The target, a DUF6362 domain-containing protein from Paracoccaceae (possibly one domain of it), has this sequence: MADWTPSIVEARLAEAAWVLKRLPEPRLSGYFSTWPEFAYSFADKVEQEPKLMRVLPSPKAISRMEETLTWTVGLDPVDGKIIWLRAYGTRWKEICWTVGLQRSAANQHWLFGLSVIALRLNNRRFNRNLSKQKVIKLAGAA
The binder, an 86-residue minibinder built from three helices, started from this sequence: SKEEVLKALERIDKIFDNFIKILETSGDSEEAIELLKNLKKGLEELIEKRKKSDNEEDEESSLITALQILKAAFREFLGVDPDKQQ

Predicted starting complex, target first:
Amino acid sequence: MADWTPSIVEARLAEAAWVLKRLPEPRLSGYFSTWPEFAYSFADKVEQEPKLMRVLPSPKAISRMEETLTWTVGLDPVDGKIIWLRAYGTRWKEICWTVGLQRSAANQHWLFGLSVIALRLNNRRFNRNLSKQKVIKLAGAA
Amino acid sequence: SKEEVLKALERIDKIFDNFIKILETSGDSEEAIELLKNLKKGLEELIEKRKKSDNEEDEESSLITALQILKAAFREFLGVDPDKQQ
Repeated sequence: MADWTPSIVEARLAEAAWVLKRLPEPRLSGYFSTWPEFAYSFADKVEQEPKLMRVLPSPKAISRMEETLTWTVGLDPVDGKIIWLRAYGTRWKEICWTVGLQRSAANQHWLFGLSVIALRLNNRRFNRNLSKQKVIKLAGAA
Repeated sequence: SKEEVLKALERIDKIFDNFIKILETSGDSEEAIELLKNLKKGLEELIEKRKKSDNEEDEESSLITALQILKAAFREFLGVDPDKQQ
């Protein structure tokens, strides 16, 4: 496969969210006001407890997740938020309420963000003065 | 290897920057932003501990810990808390 499309990008983002859901839970679930101290203590405790009680995603799946999680770096922050909410399985109604946008605007932000990611992964440069609609069309044509 | 583990940890650290920036710009709660910043500080301390250690068993444990921190951060970033579900 040579070219990334917004649909392929969307699928990889969903995969990354799926992998992340299957990572081991932090040992102390609940309310913590001092997470740096928890992170220290948790690291020590994890070394003492076996992982045999949970099936971890494969090292390859984790590596793919780590790569995919970097794809929203440098995106418009609103676009990045919508993208990850969708990848996690959040309903559009909740997304719209969370980001303060109507459905059509949220959908356009989502598609635009996916399209920018696809173009970047294809090493394609594009005129940054292009409208969102033209960028979306360009990423789909790739 | 120690170098590859450090690269992975530093990549996760940059993912935190992205999440924090998104929350700050979208006007999310200051409580969530503070929590992510504290988790990032914890990750940075883990990275520094890893740079000073030659123990290969600590490398795998450090990655697992970083992934657990990342999972906690991602849930706070999204605003989804499984403990608050029905």

The site on the target combined a greasy, aromatic surface with charged edges. Leu20, Leu69, Trp84 and Tyr88 lay on its helices, while Leu23, Pro24, Phe32 and Trp35 lay in its loops. Glu25 and Glu66 offered negative charge, and Lys21 and Lys81 positive charge. The binder's first helix ran along Glu66, Leu69 and Pro77, and its third helix covered the stretch from Leu20 to Pro24 as well as Trp84 and Tyr88. The second helix made fewer contacts. Structures and outcomes alike were computed, not measured: each change in binding reflects how favorably a structure prediction model rated that variant's interface.

The first variant carried three mutations: valine in place of Leu39 on helix 2, and asparagine in place of Leu67 and arginine in place of Phe74, both on helix 3. It was a much poorer predicted binder, and the starting design remained the working design. Before the change, Leu39 packed against the target's Trp35, Leu67 against its Leu23 and Ile62, and Phe74 against its Leu20, Trp84 and Tyr88. The variant's placement was too uncertain for its new contacts to be read. Putting polar or charged groups on a greasy surface probably hurt, but the three mutations were not separated.

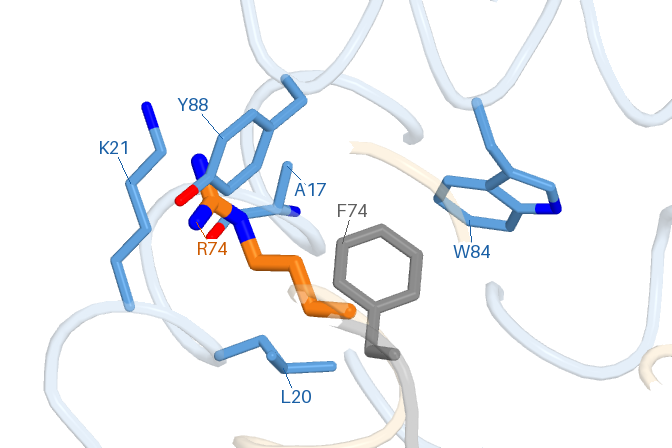
Arginine (orange) in place of the binder's Phe74 (gray), laid onto the earlier design's pose, with target residues Ala17, Leu20, Lys21, Trp84 and Tyr88 in blue. The close-ups each come from a single predicted structure, whose polar contacts are dashed; a bond that most other predictions lack is treated as absent in the text.

The next variant revisited two of those helix 3 positions, with glutamine in place of Leu67 and tryptophan in place of Phe74. It was a better predicted binder and became the working design. Gln67 kept its contact with the target's Leu23 but gave up Ile62. Trp74 still lay on Leu20 and Tyr88 and added Ala17 and Lys21, though Trp84 dropped away. The binder also shifted, bringing its Leu70 against the target's Met65. The broader aromatic surface at 74 may have helped, but the pair was tested only together.

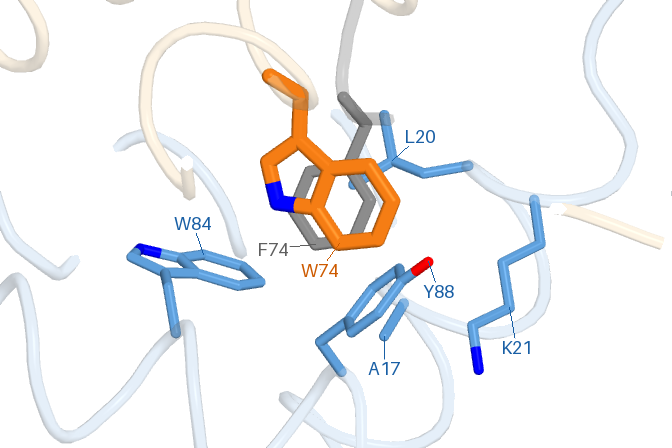
Tryptophan in place of the binder's Phe74, near target residues Ala17, Leu20, Lys21, Trp84 and Tyr88.

Then came threonine in place of Asn18 on helix 1 and proline in place of Glu45 on helix 2. This variant scored below the working design, which stood. Asn18 had hydrogen-bonded to the target's Thr72, side chain and backbone, and packed on Val73; Thr18 rested on Leu69 and Thr70 instead. Position 45 had no lasting contact with the target either way. As the binder moved, Ile22 and Thr25 left the target's Pro77, and Asp28 lost its salt bridge to Lys81. Proline is usually a poor fit within a helix and may have contributed.

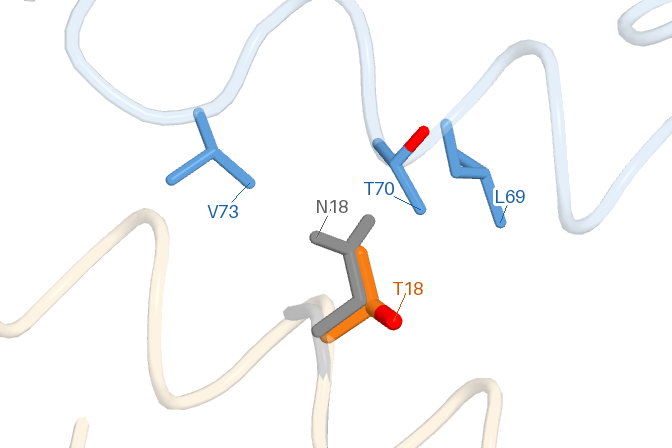
Threonine in place of the binder's Asn18, near target residues Leu69, Thr70 and Val73.

Two smaller side chains were tried next: serine in place of Ala8 on helix 1 and alanine in place of Leu35 on helix 2. The result was a better predicted binder, and both mutations were carried forward. Ala8 had made no steady contact, whereas Ser8 hydrogen-bonded to the target's Glu66, a reasonable match between a hydroxyl and an acid. Leu35 had not touched the target consistently, and Ala35 only brushed Phe32. Asn18 lost its hydrogen bond to the backbone of Thr72, so the gain did not depend on that bond.

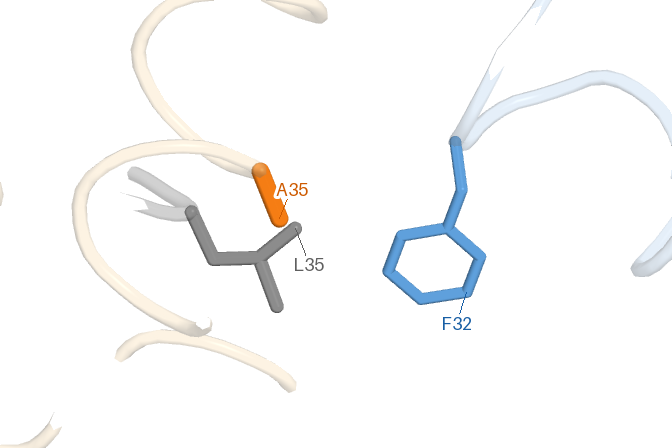
Alanine in place of the binder's Leu35, near target residue Phe32.

The following variant combined glutamine in place of Arg11 on helix 1, proline in place of Glu45 on helix 2, and alanine in place of Gln85 in the C-terminal loop. It was a poorer predicted binder and was set aside. Arg11 had formed a salt bridge with the target's Glu66 and packed on Glu66 and Thr70. Gln11 kept Thr70 and hydrogen-bonded to the backbone of Glu66, but, being neutral, could not replace the salt bridge. Ala85 lost the packing on Tyr88, and position 45 again made no steady contact. Any of the three could have contributed to the drop.

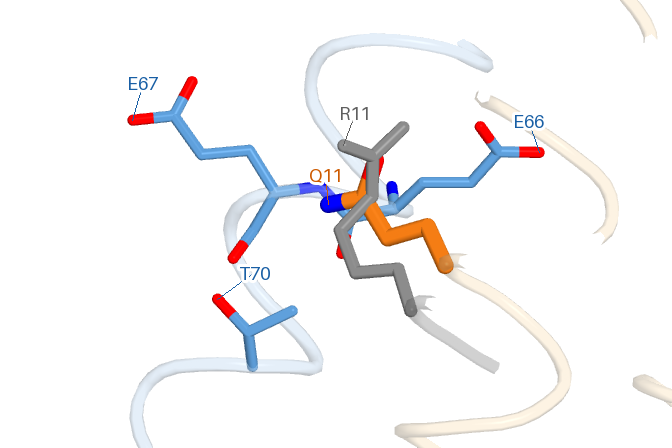
Glutamine in place of the binder's Arg11, near target residues Glu66, Glu67 and Thr70.

Another triple followed, with alanine in place of Gly42 on helix 2, and leucine in place of Ile69 and phenylalanine in place of Trp74 on helix 3. It scored about level with the working design, which was kept. Positions 42 and 69 had no steady contact before or after. Phe74 held the target's Leu20, Trp84 and Tyr88 but released Ala17 and Lys21. Nearby, Leu70 let go of Leu20 and Met65, while Lys71 gained packing on Leu20. A smaller aromatic ring seemed able to do much of the tryptophan's work.

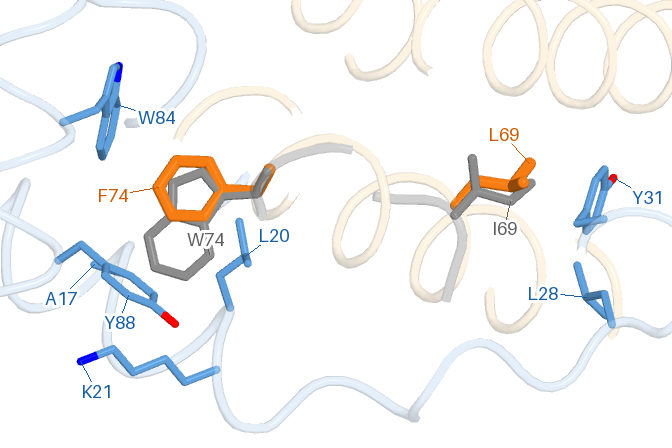
Phenylalanine in place of the binder's Trp74 and leucine in place of its Ile69, near target residues Ala17, Leu20, Lys21, Leu28, Tyr31, Trp84 and Tyr88.

Helix 3 then took three mutations at once: leucine in place of Gln68, phenylalanine in place of Arg75, and tyrosine in place of Phe77. This variant scored far below the working design and was dropped. Gln68 had packed on the target's Pro24 and Pro26 and hydrogen-bonded to the backbone of Glu25; Leu68, which cannot form that bond, packed on Pro24 and Phe42. Phe75 exchanged a salt bridge with Glu25 for packing on Tyr88. Tyr77 kept its predecessor's contacts with Lys81 and Trp84 and even added hydrogen bonds to the backbone of Gly80 and Lys81. The lost glutamine bond is a plausible cause, but not an isolated one.

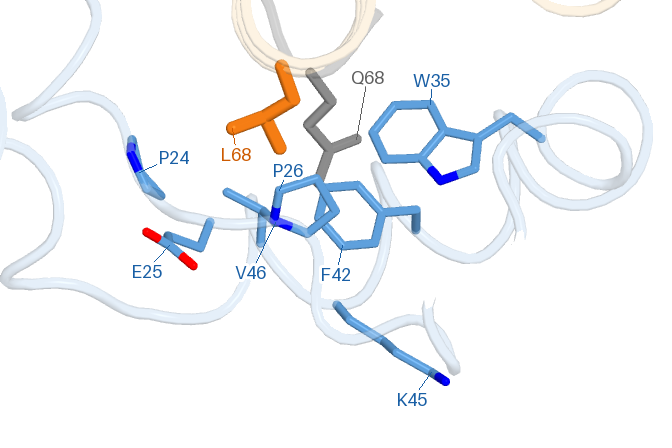
Leucine in place of the binder's Gln68, near target residues Pro24, Glu25, Pro26, Trp35, Phe42, Lys45 and Val46.

Three more helix 3 mutations came next: threonine in place of Ile64, valine in place of Gln67, and leucine in place of Phe77. Again the variant was a much poorer predicted binder, and the working design did not change. Ile64 had only grazed the target's Pro24, and Thr64 made no steady contact. Val67 moved from Leu23 to Glu66. Phe77 had packed on Lys81 and Trp84, with a hydrogen bond from its own backbone to Lys81; Leu77 lost that bond and merely skimmed both residues. On helix 1, Ser8 and Arg11 lost their polar contacts with Glu66. Leucine's lack of an aromatic ring may partly explain the weaker hold on Trp84.

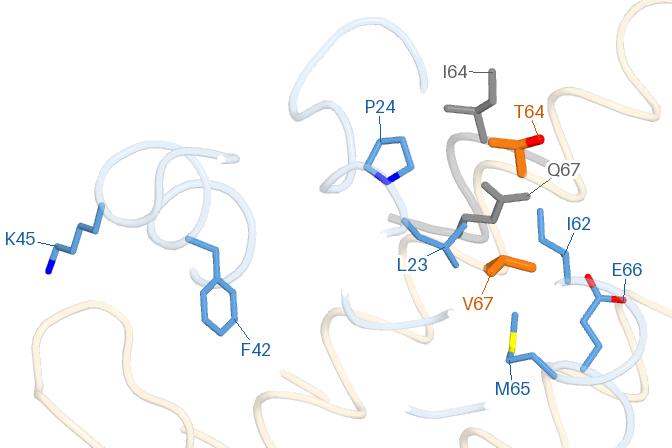
Valine in place of the binder's Gln67 and threonine in place of its Ile64, near target residues Leu23, Pro24, Phe42, Lys45, Ile62, Met65 and Glu66.

Lysine in place of Glu44 on helix 2 was then paired with arginine in place of Lys71 on helix 3. The variant scored below the working design, so neither mutation was retained. Position 44 touched nothing steadily in either form. Lys71 had been a hub, with hydrogen bonds to the backbone of the target's Lys21 and Leu23, a salt bridge to Glu25, and packing on all three and on Pro26. Arg71 preserved the polar contacts but lost the packing on Lys21 and Pro26. It also came close to the target's Arg54, a like charge that may have counted against it.

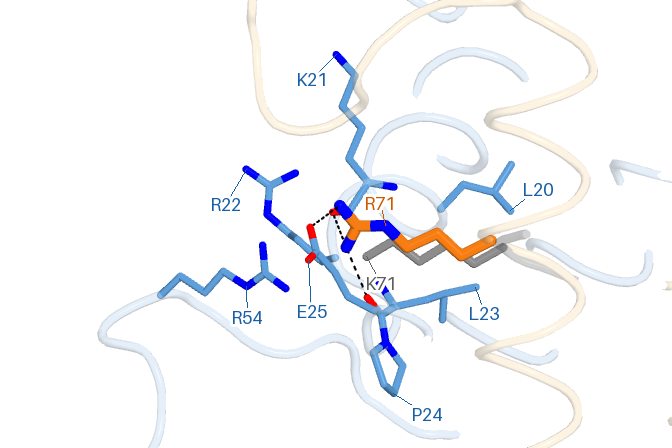
Arginine in place of the binder's Lys71, near target residues Leu20, Lys21, Arg22, Leu23, Pro24, Glu25 and Arg54.

The same arginine in place of Lys71 reappeared with tyrosine in place of Val80 in the C-terminal loop. This, too, was a poorer predicted binder, and the working design stayed put. Arg71 kept its salt bridge to the target's Glu25, but its hydrogen bonding moved to the backbone of Leu20 and its packing shrank to Leu23. Tyr80 lay on Tyr88 just as Val80 had, so that contact did not explain the drop. Elsewhere, Trp74 lost Lys21 and Arg75 lost its salt bridge to Glu25.

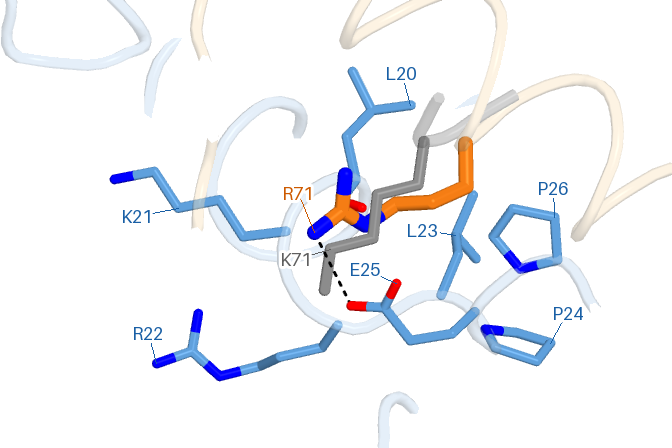
Arginine in place of the binder's Lys71, near target residues Leu20, Lys21, Arg22, Leu23, Pro24, Glu25 and Pro26.

The next variant had tyrosine in place of Ile12 on helix 1, valine in place of Leu46 on helix 2, and tyrosine in place of Arg75 on helix 3. It was a better predicted binder and became the new working design. Ile12 had only skirted the target's Glu66; Tyr12 packed on it and hydrogen-bonded to it, something isoleucine's side chain cannot do. Tyr75 gave up the salt bridge to Glu25 and packed on Tyr88 instead. Position 46 had no steady contact before or after. The share owed to each mutation remained unknown.

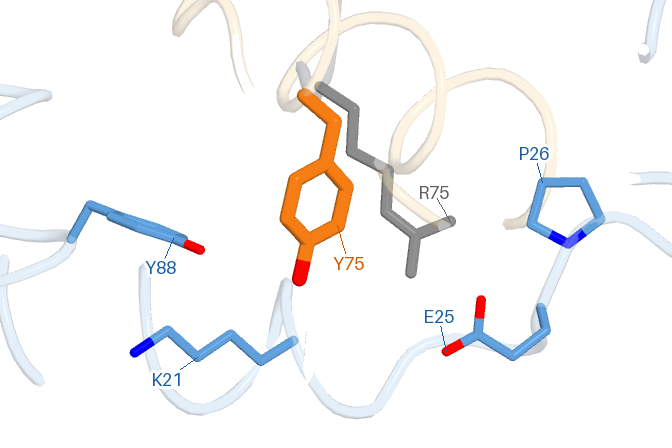
Tyrosine in place of the binder's Arg75, near target residues Lys21, Glu25, Pro26 and Tyr88.

Phenylalanine in place of Lys14 on helix 1 was tested with asparagine in place of Asp81 in the C-terminal loop. The predicted binding was essentially unchanged, and the mutations were not adopted. Lys14 had made no steady contact, while Phe14 packed on the target's Val73. Asn81 just reached Tyr88, which Asp81 had not. An added greasy contact at this edge of the site evidently brought little in the prediction.

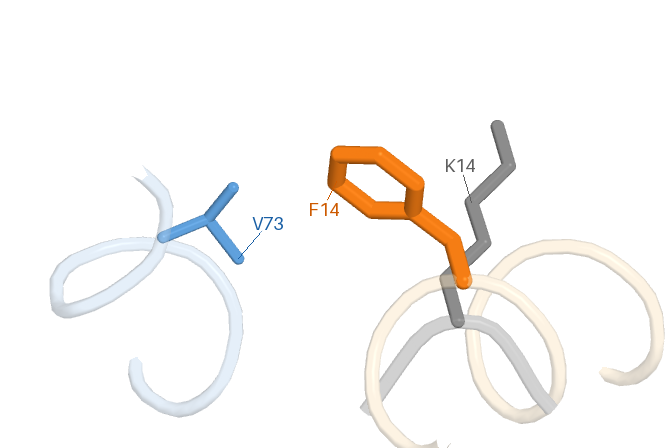
Phenylalanine in place of the binder's Lys14, near target residue Val73.

Helix 1 was also the setting for tryptophan in place of Phe19 and threonine in place of Ile22. Together they gave a better predicted binder, and both entered the working design. Phe19 had lightly touched the target's Leu69 and Trp84; Trp19 packed firmly on Leu69 alone. Thr22 kept the contacts Ile22 had made with Pro77 and Lys81. Leu70 on helix 3 also gained Leu23. The larger aromatic side chain at 19 may have been the main benefit, though the pair was not split.

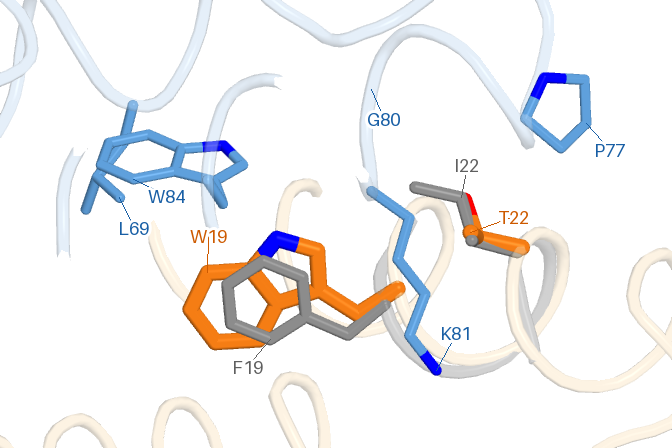
Threonine in place of the binder's Ile22 and tryptophan in place of its Phe19, near target residues Leu69, Pro77, Gly80, Lys81 and Trp84.

Lysine in place of Ser8 and tryptophan in place of Asn18, both on helix 1, formed the next pair. The variant scored on a par with the working design, which was retained. Lys8 replaced the hydrogen bond to the target's Glu66 with a salt bridge. Trp18 packed on Thr72, Val73 and Gly80 and hydrogen-bonded to the backbone of Thr72 and Leu75, where Asn18 had only packed on Val73. In exchange, Arg11 lost Glu66 and Ile15 lost Thr70, so gains and losses may have canceled.

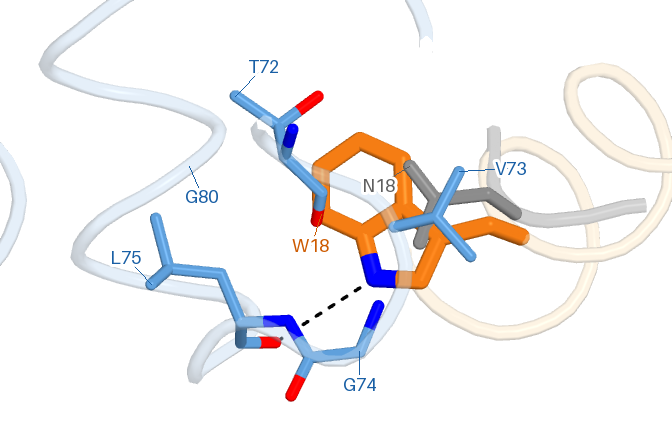
Tryptophan in place of the binder's Asn18, near target residues Thr72, Val73, Gly74, Leu75 and Gly80.

Arginine in place of Lys71 returned, this time beside serine in place of Ala72, also on helix 3. Predicted binding was much the same, and the working design was left alone. Arg71 kept the salt bridge to the target's Glu25 and the hydrogen bond to the backbone of Lys21, but lost the one to Leu23 and the packing on Lys21. Ser72 grazed Pro26, as Ala72 had, and Phe42 as well. The shared positive charge may explain why so much of the lysine's role survived.

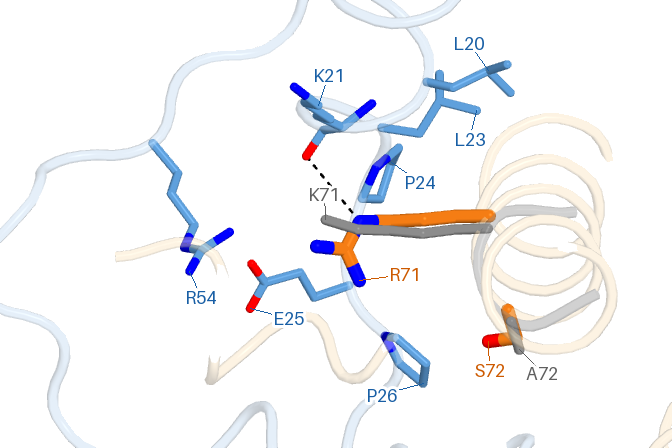
Arginine in place of the binder's Lys71 and serine in place of its Ala72, near target residues Leu20, Lys21, Leu23, Pro24, Glu25, Pro26 and Arg54.

On the same helix, tyrosine in place of Gln67 was joined by serine in place of Leu78. The variant showed no clear predicted change, and neither mutation was kept. Tyr67 held the target's Leu23 and Pro24 and reached Leu56 and Ile62 too. Ser78 retained Trp84 but lost Leu85 and Tyr88, as might be expected of a smaller, polar side chain. Ser8 also lost its hydrogen bond to Glu66. The wider contact at 67 may have offset losses elsewhere.

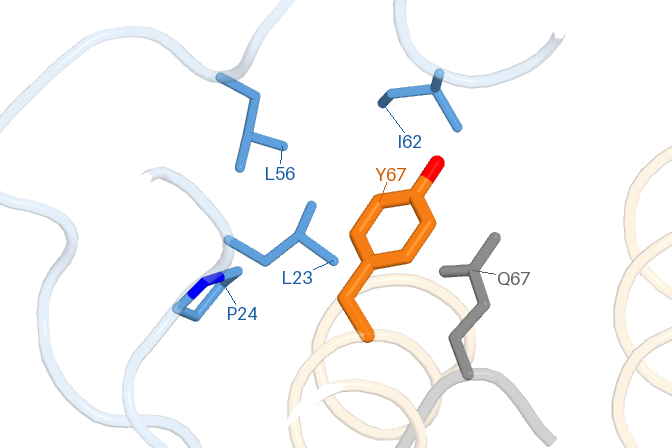
Tyrosine in place of the binder's Gln67, near target residues Leu23, Pro24, Leu56 and Ile62.

A further triple placed leucine in place of Glu45 on helix 2, and threonine in place of Ile64 and aspartate in place of Gln67 on helix 3. It was a much poorer predicted binder and was rejected. In the working design, Glu45 packed on the target's Phe32, Ile64 on Pro24, and Gln67 on Leu23 and Pro24. The variant could not be placed reliably, so nothing can be said of its new contacts. A negative charge facing Leu23 and Pro24 was probably unwelcome, but the other two mutations remained suspects.

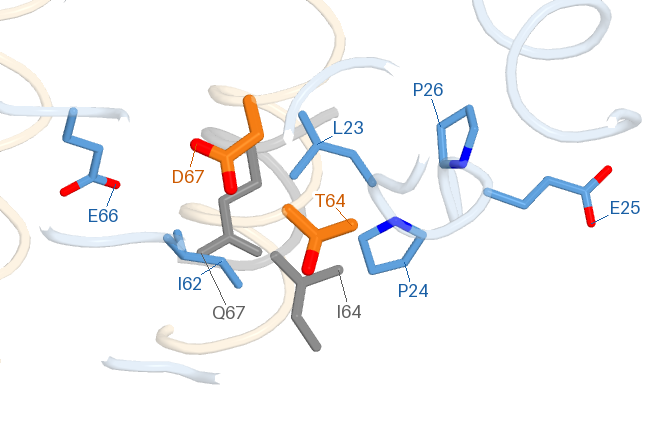
Aspartate in place of the binder's Gln67 and threonine in place of its Ile64, near target residues Leu23, Pro24, Glu25, Pro26, Ile62 and Glu66.

Lysine was then placed at two sites, in place of Arg11 on helix 1 and of Leu78 on helix 3. The variant scored far below the working design, which remained in place. Lys11 formed a salt bridge with the target's Glu66 where Arg11 had packed on Glu66 and Thr70. Lys78 still touched Trp84 and Tyr88 but lost Leu85. Ser8 lost its hydrogen bond to Glu66, and Gln68 lost Trp35. A charged group in the greasy setting around 78 is the likelier problem, though this was not tested alone.

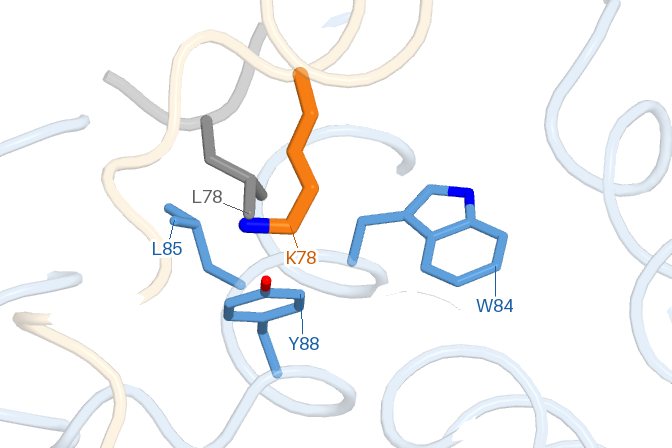
Lysine in place of the binder's Leu78, near target residues Trp84, Leu85 and Tyr88.

Two familiar helix 3 mutations were also combined: arginine in place of Lys71 and phenylalanine in place of Trp74. The variant came out roughly even with the working design and did not replace it. Arg71 kept the salt bridge to the target's Glu25 and one hydrogen bond, to the backbone of Lys21, but lost the bond to Leu23. Phe74 held Ala17, Leu20, Trp84 and Tyr88, giving up only Lys21. On helix 1, Trp19 lost Leu69 while Tyr12 gained it. Keeping both the positive charge and the aromatic ring may account for the small effect.

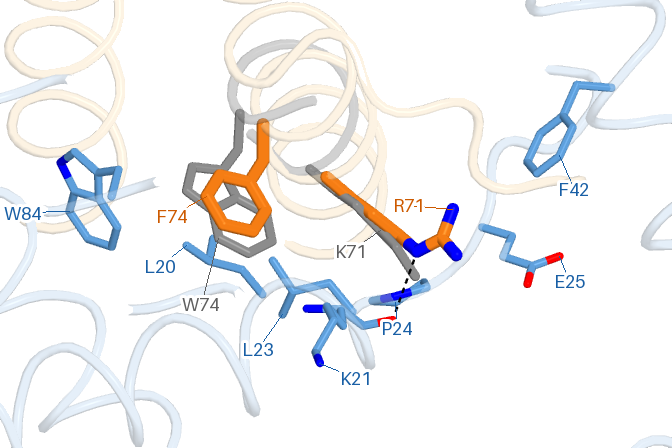
Arginine in place of the binder's Lys71 and phenylalanine in place of its Trp74, near target residues Leu20, Lys21, Leu23, Pro24, Glu25, Phe42 and Trp84.

The best design overall was therefore the one that gained Trp19 and Thr22, a far better predicted binder than the start, with this sequence: SKEEVLKSLERYDKIFDNWIKTLETSGDSEEAIEALKNLKKGLEEVIEKRKKSDNEEDEESSLITAQQILKAAWYEFLGVDPDKQQ

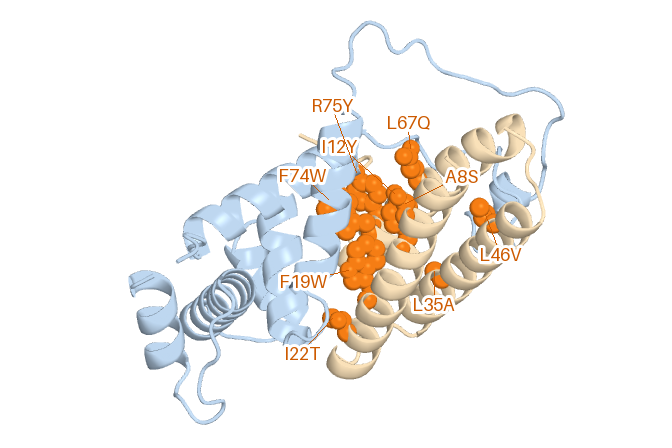
The whole final complex, with the target in pale blue, the binder in pale orange, and the side chains that differ from the start as orange spheres.

The predictions favored a binder whose third helix carried most of the interface. Position 74 called for an aromatic side chain against Leu20 and Tyr88: tryptophan was in the best design, phenylalanine came close, and arginine appeared only in a much poorer variant. Phe77 and Leu78 are best left greasy around Trp84. Both replacements at 77 belonged to much poorer variants, and lysine at 78 did as well, although serine there was tolerated alongside Tyr67. At 71, a positive charge served Glu25 and the nearby backbone; arginine never improved on lysine, ranging from level to poorer. Gln68 is worth keeping for its bond to the backbone of Glu25, and Gln67 or tyrosine suited Leu23 better than valine, asparagine or aspartate appeared to.

On the first helix, the predictions favored side chains that can engage Glu66, such as Ser8 and Tyr12, with Arg11 left as it was, and a broad aromatic at 19 against Leu69. Changes to avoid are threonine at 64, present in two much poorer variants, and proline at 45, present in two poorer ones. Because every variant combined mutations, these remain leads to test one at a time, not settled rules.